The starting design was a 112-residue nanobody modelled against the sulfur carrier subunit of molybdopterin synthase from an unclassified alphaproteobacterium. All structures and outcomes described here were computed, and none was measured.

Target sequence: MNITIQFYGAFRKLGSSQRITCESPSSIAQIKSVLSSILGEGHKALIKDSVMANDTDILPNDYILMKDCTLSILPPVCGG

Starting nanobody: EVQLVESGGGLVQAGGSLRLSCVASGITDSIEDMAWYRQPPGNERDWVATILGLKTFYADSVKGRFTVSRDNAKNTLYLQMNSLEPEDTATYYCWDLDHMIWGQGTLVTVSS

This is the structural model for those sequences.
Amino acid sequence: MNITIQFYGAFRKLGSSQRITCESPSSIAQIKSVLSSILGEGHKALIKDSVMANDTDILPNDYILMKDCTLSILPPVCGG
Amino acid sequence: EVQLVESGGGLVQAGGSLRLSCVASGITDSIEDMAWYRQPPGNERDWVATILGLKTFYADSVKGRFTVSRDNAKNTLYLQMNSLEPEDTATYYCWDLDHMIWGQGTLVTVSS
């Protein structure tokens, strides 16, 4: 399946979006792992702690994706 | 250095409305991606609303009552709060996702 990840917040410095290809099904955690491989080791911590959302909801790391979709990635919230 | 200052909090009766503002200063770029959080007395900071470019997201507890918006010319984030309930009583904070900083907070008290 093809996933488009739109970059927001601090991620905007890395581009506007990133398209990835992954197996169906995949978890948000697996999507983050693929993105880390693409963007490189310097961004692994930021991606690990990031927040993923669809058009309506914040998605936890164990959320399962089964079809092509567009996600938004946001930097982590400090001090919460 | 970027700083965020919230304003517009106060005492309001249940069913009333308030509009909160968060002004960003010291920016070398635009504020694009911002959020509102709130901390009820004696509780943890809870997510309220987020604006990402043109997209908006809301916590279920505020959907239909609160509206987040942004004025880029003024570097200002707004939260329009309608149909306020006593459960909305909290200190409201803005969060800048681009610079990963918090504002100082503004207190909203909703009386029954």

Numbering is sequential along each chain, with no antibody scheme. The nanobody's CDR1 faced target Y8, G9 and R12, while CDR2 reached target Q6, Y8, D55, T56 and L74. CDR3 lay along target G9, A10 and the stretch from L74 to C78. The framework took part too, with Y37 and W102 at the target's C-terminal tail and W47 against target I58. Mutations always refer to the nanobody.

## Mutant 1: T50A/F57W

With T50A/F57W, predicted affinity fell relative to the starting design. In CDR2, T50 had grazed target L74, and F57 had rested against target D55 and T56. The mutant could not be placed reliably, so it was unclear whether the smaller alanine or the bulkier tryptophan was at fault.

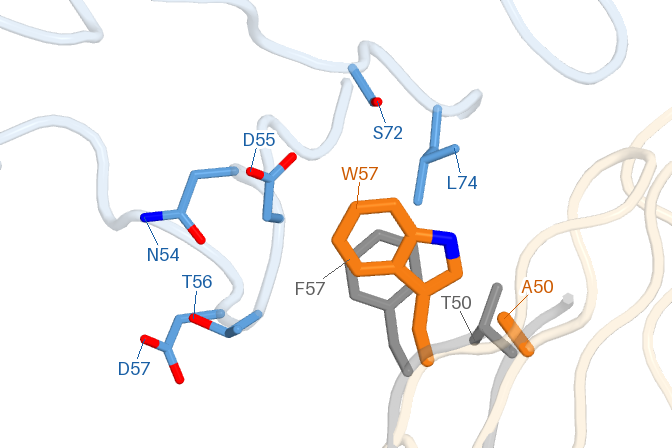
T50A/F57W is shown near target D55, T56 and L74, with old side chains gray, new ones orange and target residues blue. Each close-up shows one of several predicted models, with close polar atoms joined by dashes; only those that persist from model to model count as bonds in the text.

## Mutant 2: T50I/L52R

The pair T50I/L52R came out far behind in the prediction. L52 had made nonpolar contact with target Y8 and L74, a patch that arginine's charge might suit poorly. With two mutations and no dependable model of the complex, that remained an inference.

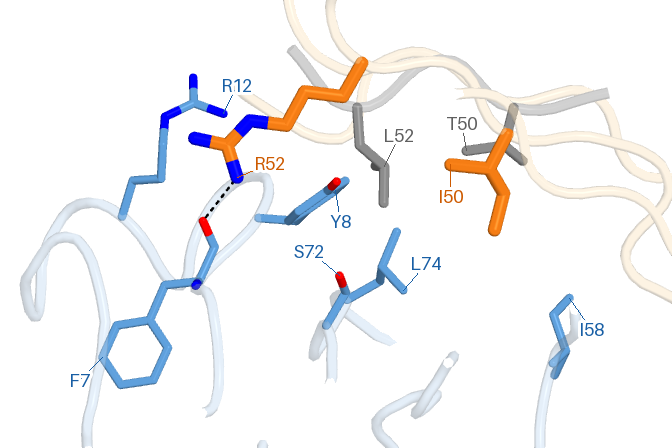
T50I/L52R is shown with target Y8, S72 and L74.

## Mutant 3: T50R/L52D

T50R/L52D was predicted to be very harmful. It put charges at both of these CDR2 positions, and the binding mode became uncertain. Burying charged groups against target Y8 and L74 would mean stripping away their water, a plausible cost.

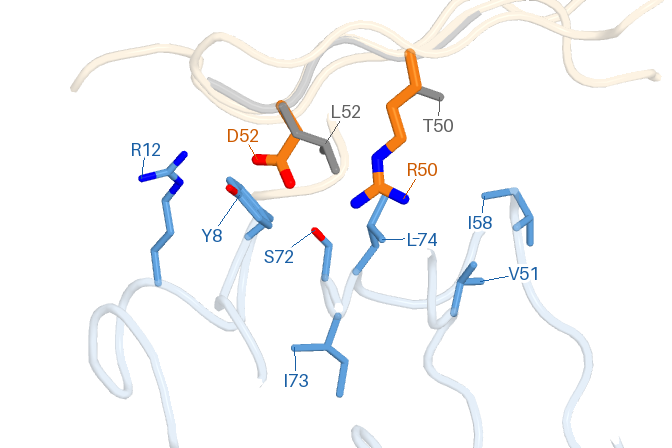
T50R/L52D is laid onto the earlier design's pose, beside target Y8, I58 and L74.

## Mutant 4: F57N/D98E

Predicted affinity hardly moved with F57N/D98E. N57 gave up the phenylalanine's contacts with target D55 and T56. In CDR3, E98 still touched target G9 and, being longer than aspartate, formed a salt bridge with target R12, against which nanobody D33 now also rested. Gain and loss may have cancelled, and neither mutation was kept.

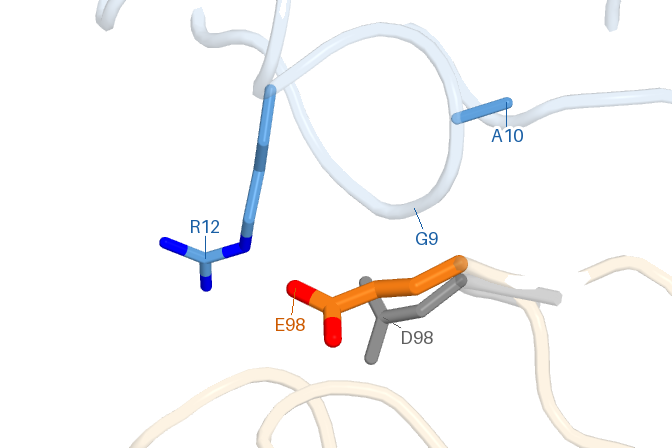
D98E is shown with target G9, A10 and R12.

## Mutant 5: L52S/W95V

By the score, L52S/W95V was far inferior. L52 had covered target Y8 and L74, and W95 in CDR3 had met target V77 and C78. Shrinking both probably removed useful nonpolar surface, although the modelled arrangement was too uncertain to show it.

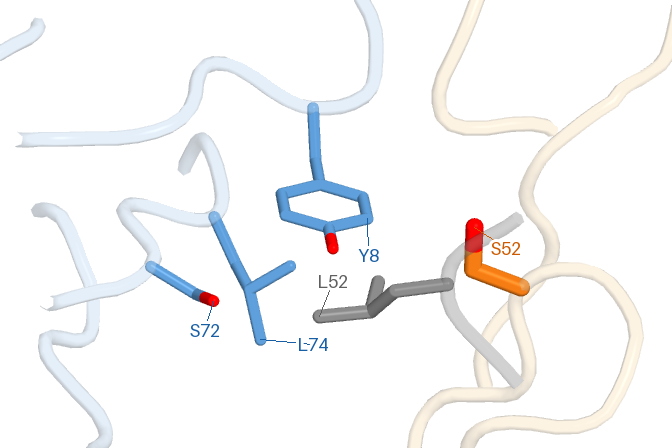
L52S is shown with target Y8, S72 and L74.

## Mutant 6: W95I

On its own, W95I was predicted to be harmless, with no gain to carry forward. Isoleucine kept the contact with target V77 but lost C78, and nanobody L97 slipped off target L74. A large ring at position 95 thus seemed dispensable.

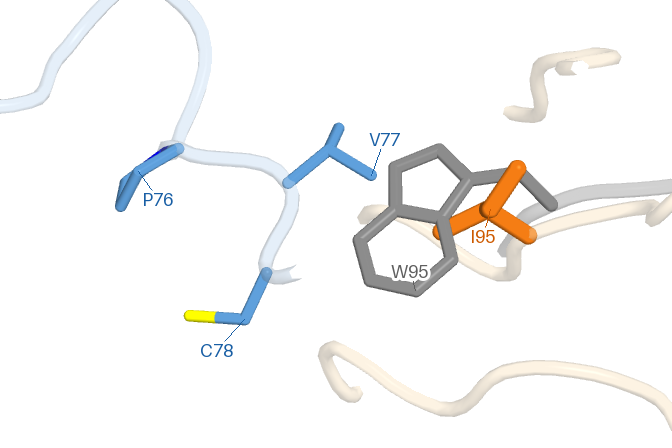
W95I is shown with target P76, V77 and C78.

## Mutant 7: T50K/L97I

The predicted effect of T50K/L97I was strongly negative. L97 in CDR3 had lain against target L74 and P75 and formed a backbone hydrogen bond with target A10. No trustworthy complex emerged. Either a lysine near target L74 or isoleucine's branching close to the backbone could have been responsible.

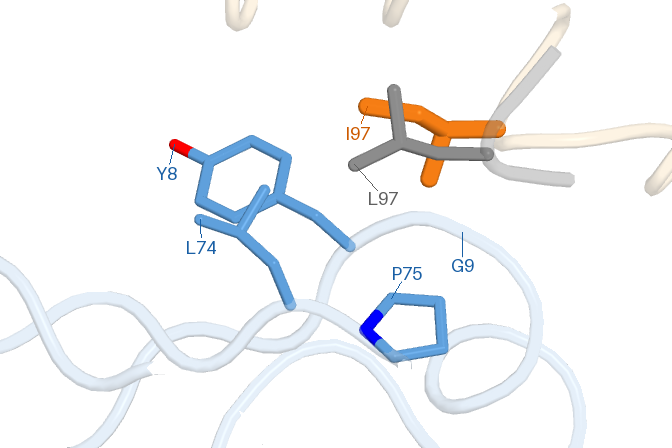
L97I is shown with target Y8, G9, L74 and P75.

## Mutant 8: L54E/F57P

L54E/F57P came out about level with the starting design. Position 54 in CDR2 made no lasting target contact before or after, and proline abandoned target D55 and T56. Nanobody K55 lost its hydrogen bond to target Q6, while nanobody M100 picked up target L46. In this background, F57's contacts appeared expendable.

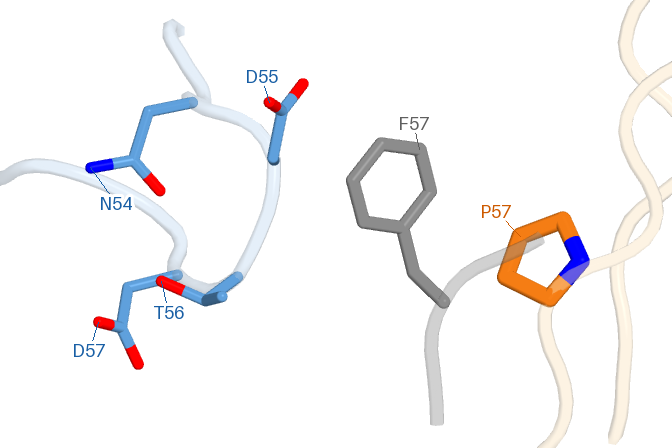
F57P is shown with target N54, D55, T56 and D57.

## Mutant 9: D33I/F57K

Predicted affinity dropped sharply for D33I/F57K. D33 in CDR1 had touched target Y8 and G9, hydrogen-bonded to the G9 backbone and formed a salt bridge with target R12. Isoleucine's side chain can make neither polar interaction. That made it a likely culprit, but F57 changed too, and the mutant had no well-defined placement.

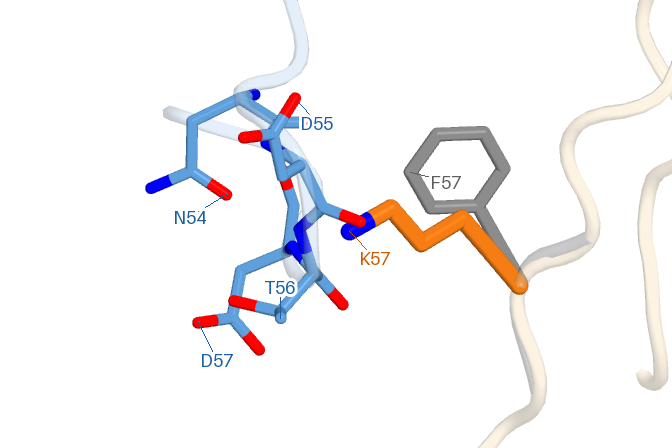
F57K is laid onto the earlier design's pose, next to target D55, T56 and D57.

## Mutant 10: T50I/D98Y

T50I/D98Y came out far ahead in the prediction and became the running best. I50 made firm contact with target L74, which threonine had only brushed. Y98 extended the aspartate's contact with target G9 to R12 and K13, whose long aliphatic stems can support an aromatic ring. Nanobody Y37 gained a hydrogen bond to the backbone of target V77, while nanobody E32 left target R12 and W95 left the target's tail.

Both mutations plausibly improved packing, and the credit could not be divided. Since I50 was accommodated here, L52R looked the likelier problem in mutant 2.

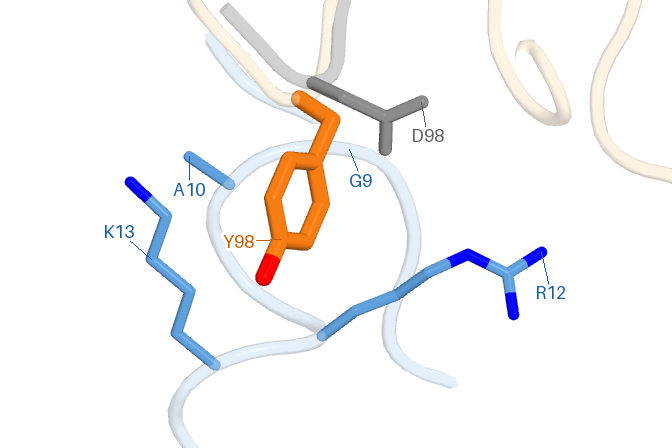
D98Y is shown with target G9, A10, R12 and K13.

## Mutant 11: D33K

Made on the new running best, D33K was predicted to be severely harmful. A positive side chain replaced the acidic partner of target R12, and the model no longer settled on a binding mode. Repulsion, on top of the lost salt bridge, was a reasonable explanation.

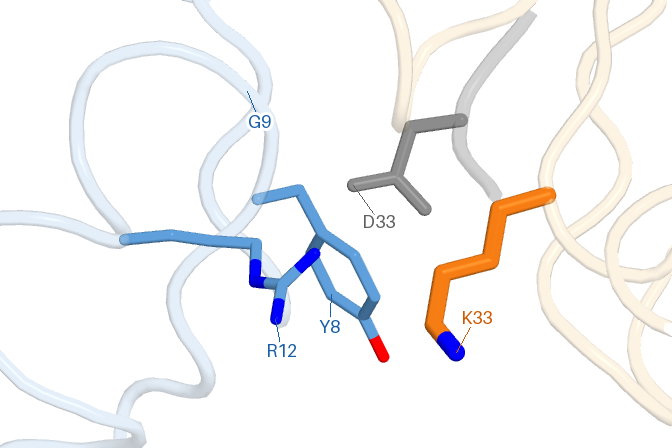
D33K is shown with target Y8, G9 and R12.

## Mutant 12: D33T

D33T also fell far behind in the prediction. Threonine still touched target G9, but the hydrogen bond, the contact with target Y8 and the salt bridge to target R12 were gone. Being small and polar was apparently not enough here.

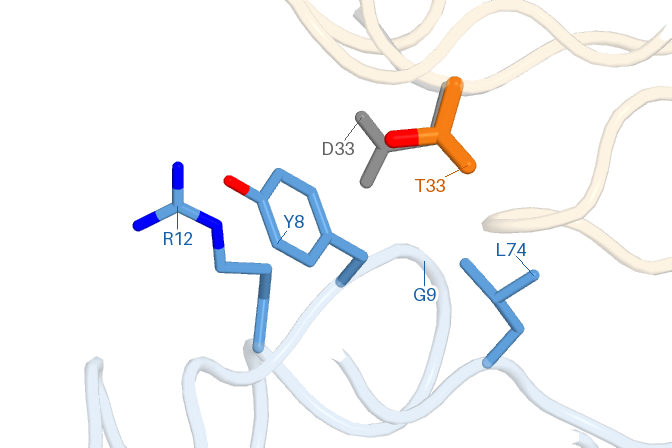
D33T is shown with target Y8, G9, R12 and L74.

## Mutant 13: T56R/F57L

The predicted effect of T56R/F57L was neutral. Nanobody position 56 stayed clear of the target. F57 had by now lain across target A53, T56 and D57, of which leucine kept only T56. Target D57 gained a salt bridge with nanobody K63 but also came near the like-charged nanobody D60, and nanobody Y37 lost its hydrogen bond. The running best was unchanged.

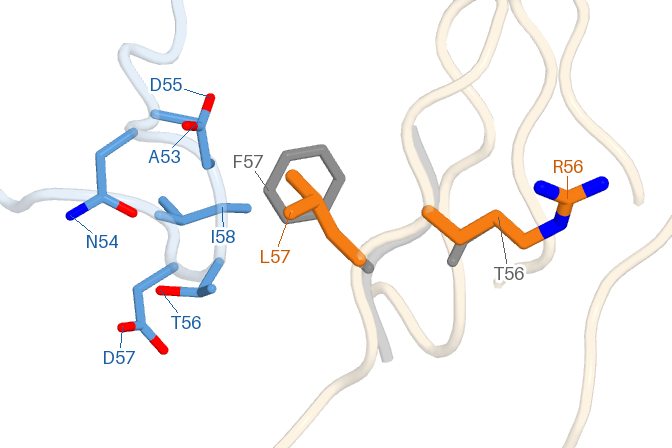
T56R/F57L is shown with target A53, T56, D57 and I58.

## Mutant 14: F57N

With F57N alone, predicted affinity fell steeply. Asparagine held none of the contacts with target A53, T56 and D57, and nanobody K55 lost its hydrogen bonds to target Q6 and S72. The same mutation had been tolerated alongside D98E in mutant 4. Either that partner had compensated, or the ring mattered more in the newer background.

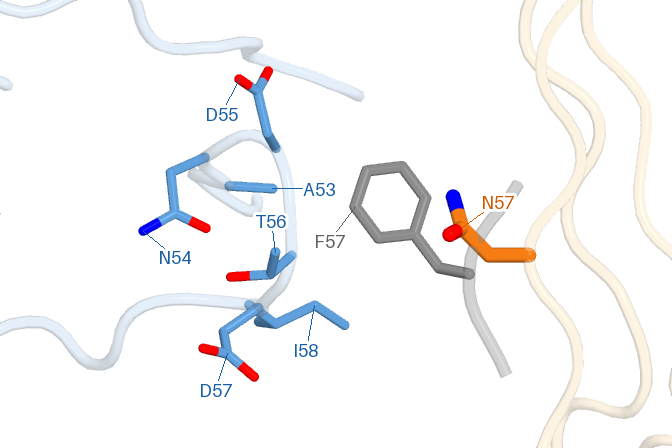
F57N is shown with target A53, T56, D57 and I58.

## Mutant 15: S30G/L97Y

S30G/L97Y was superior by the score and took over as the running best. Position 30 in CDR1 had no stable target contact either way. Y97 preserved the backbone hydrogen bond with target A10 and the contacts with target L74 and P75, and it also reached V77.

Nanobody W95 and W102 regained target V77, and W102 hydrogen-bonded to the backbone of target C78, though Y37 lost its hydrogen bond. The larger ring may have steadied the target's tail, but an effect of glycine on CDR1 could not be excluded.

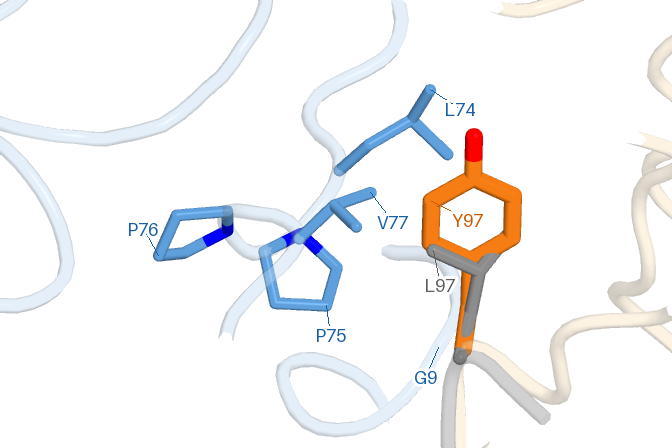
L97Y is shown with target G9, L74, P75, P76 and V77.

## Mutant 16: D33G/Y97M

A large negative effect was predicted for D33G/Y97M. Glycine lost all of the aspartate's contacts. M97 retained target A10, L74 and P75 but not V77. Nanobody W95 also left target V77, and nanobody K55 let go of target Q6. The earlier single mutants suggested that losing D33 could suffice, leaving methionine's share unknown.

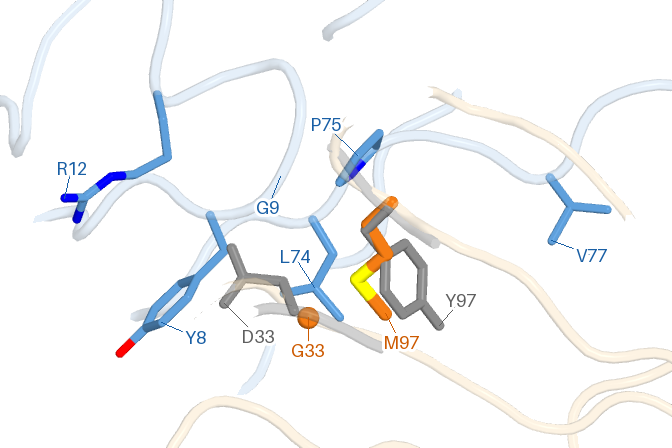
D33G/Y97M is shown with target Y8, G9, R12, L74, P75 and V77.

## Mutant 17: D33Y/K55M

D33Y/K55M proved much inferior by the score. It removed both the charge facing target R12 and the CDR2 amine that had hydrogen-bonded to target Q6 and S72. The predicted complex was unreliable, so the cost of K55M could not be separated from that of replacing D33.

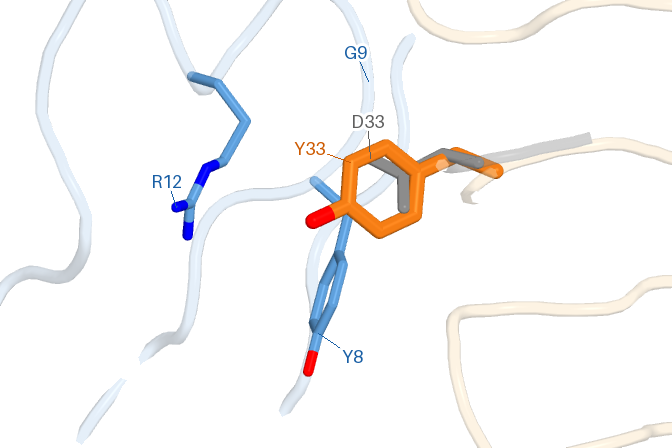
D33Y is shown with target Y8, G9 and R12.

## Mutant 18: L52I

L52I was predicted to be helpful and became the running best. Isoleucine met the same target residues as leucine, Y8 and L74, while nanobody E32 gained a salt bridge with target R12. A subtly better fit was possible, but the contacts at position 52 did not themselves explain the gain.

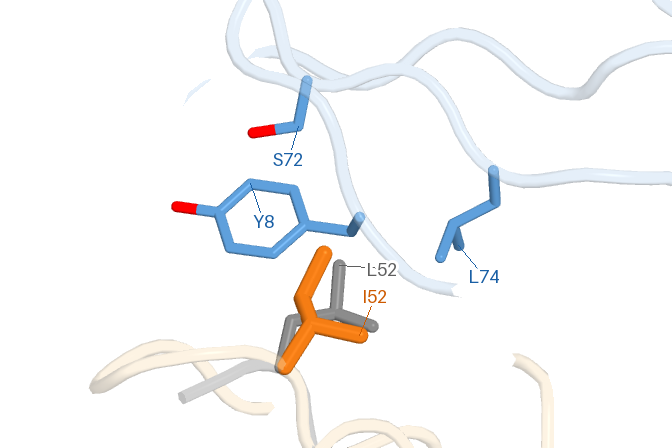
L52I is shown with target Y8, S72 and L74.

## Mutant 19: D33H

D33H sent predicted affinity sharply down. Histidine touched target Y8, G9 and R12 and even kept the hydrogen bond to the G9 backbone, but it formed no salt bridge. Nanobody K55 lost its bonds to target Q6 and S72, while nanobody Y97 recovered a contact with target V77 that had lapsed. As with the other replacements of D33, the missing negative charge offered the simplest explanation.

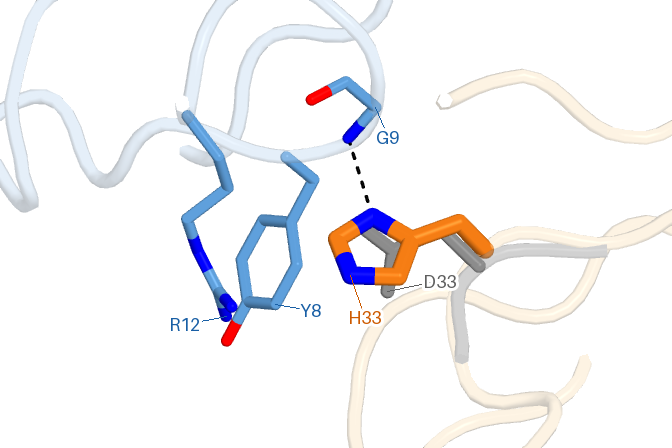
D33H is shown with target Y8, G9 and R12.

## The final design

The overall best was mutant 18, which carried S30G/T50I/L52I/L97Y/D98Y. It came out far ahead of the starting design in the prediction, with a confidently modelled interface.

Final nanobody: EVQLVESGGGLVQAGGSLRLSCVASGITDGIEDMAWYRQPPGNERDWVAIIIGLKTFYADSVKGRFTVSRDNAKNTLYLQMNSLEPEDTATYYCWDYYHMIWGQGTLVTVSS

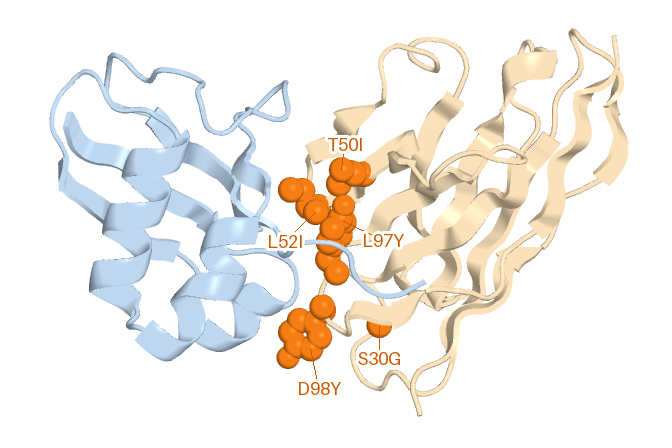
The whole final complex is shown with the target pale blue, the nanobody pale orange and side chains that differ from the start as orange spheres.

## What this target wants from a binder

The predictions most consistently favored aspartate at nanobody position 33, pairing with target R12 and hydrogen-bonding to the backbone of target G9. Every mutant that replaced it fared far worse, whether the substitute was basic, small, nonpolar or aromatic.

Near target Y8 and L74, they favored aliphatic side chains, with isoleucine at nanobody positions 50 and 52. Charges at either position, and serine at 52, appeared only in strongly disfavored double mutants.

In CDR3, the favored designs had tyrosine at 97, against target L74 and P75 with its backbone bonded to A10, and tyrosine at 98, across target G9, R12 and K13. Each arrived with a second mutation, so their individual worth remained uncertain. Nanobody Y37, W95 and W102 surrounded target V77, although isoleucine had been tolerated at 95.

In CDR2, the predictions supported keeping F57 over the target's A53 to I58 stretch. Leucine and proline were tolerated in double mutants, but asparagine alone was costly. Nanobody K55, bonded to target Q6, S72 and D55 in the final model, was never tested alone. Overall, the predictions favored adding nonpolar and aromatic contact around an intact D33 salt bridge, and keeping charge away from the patch at target L74.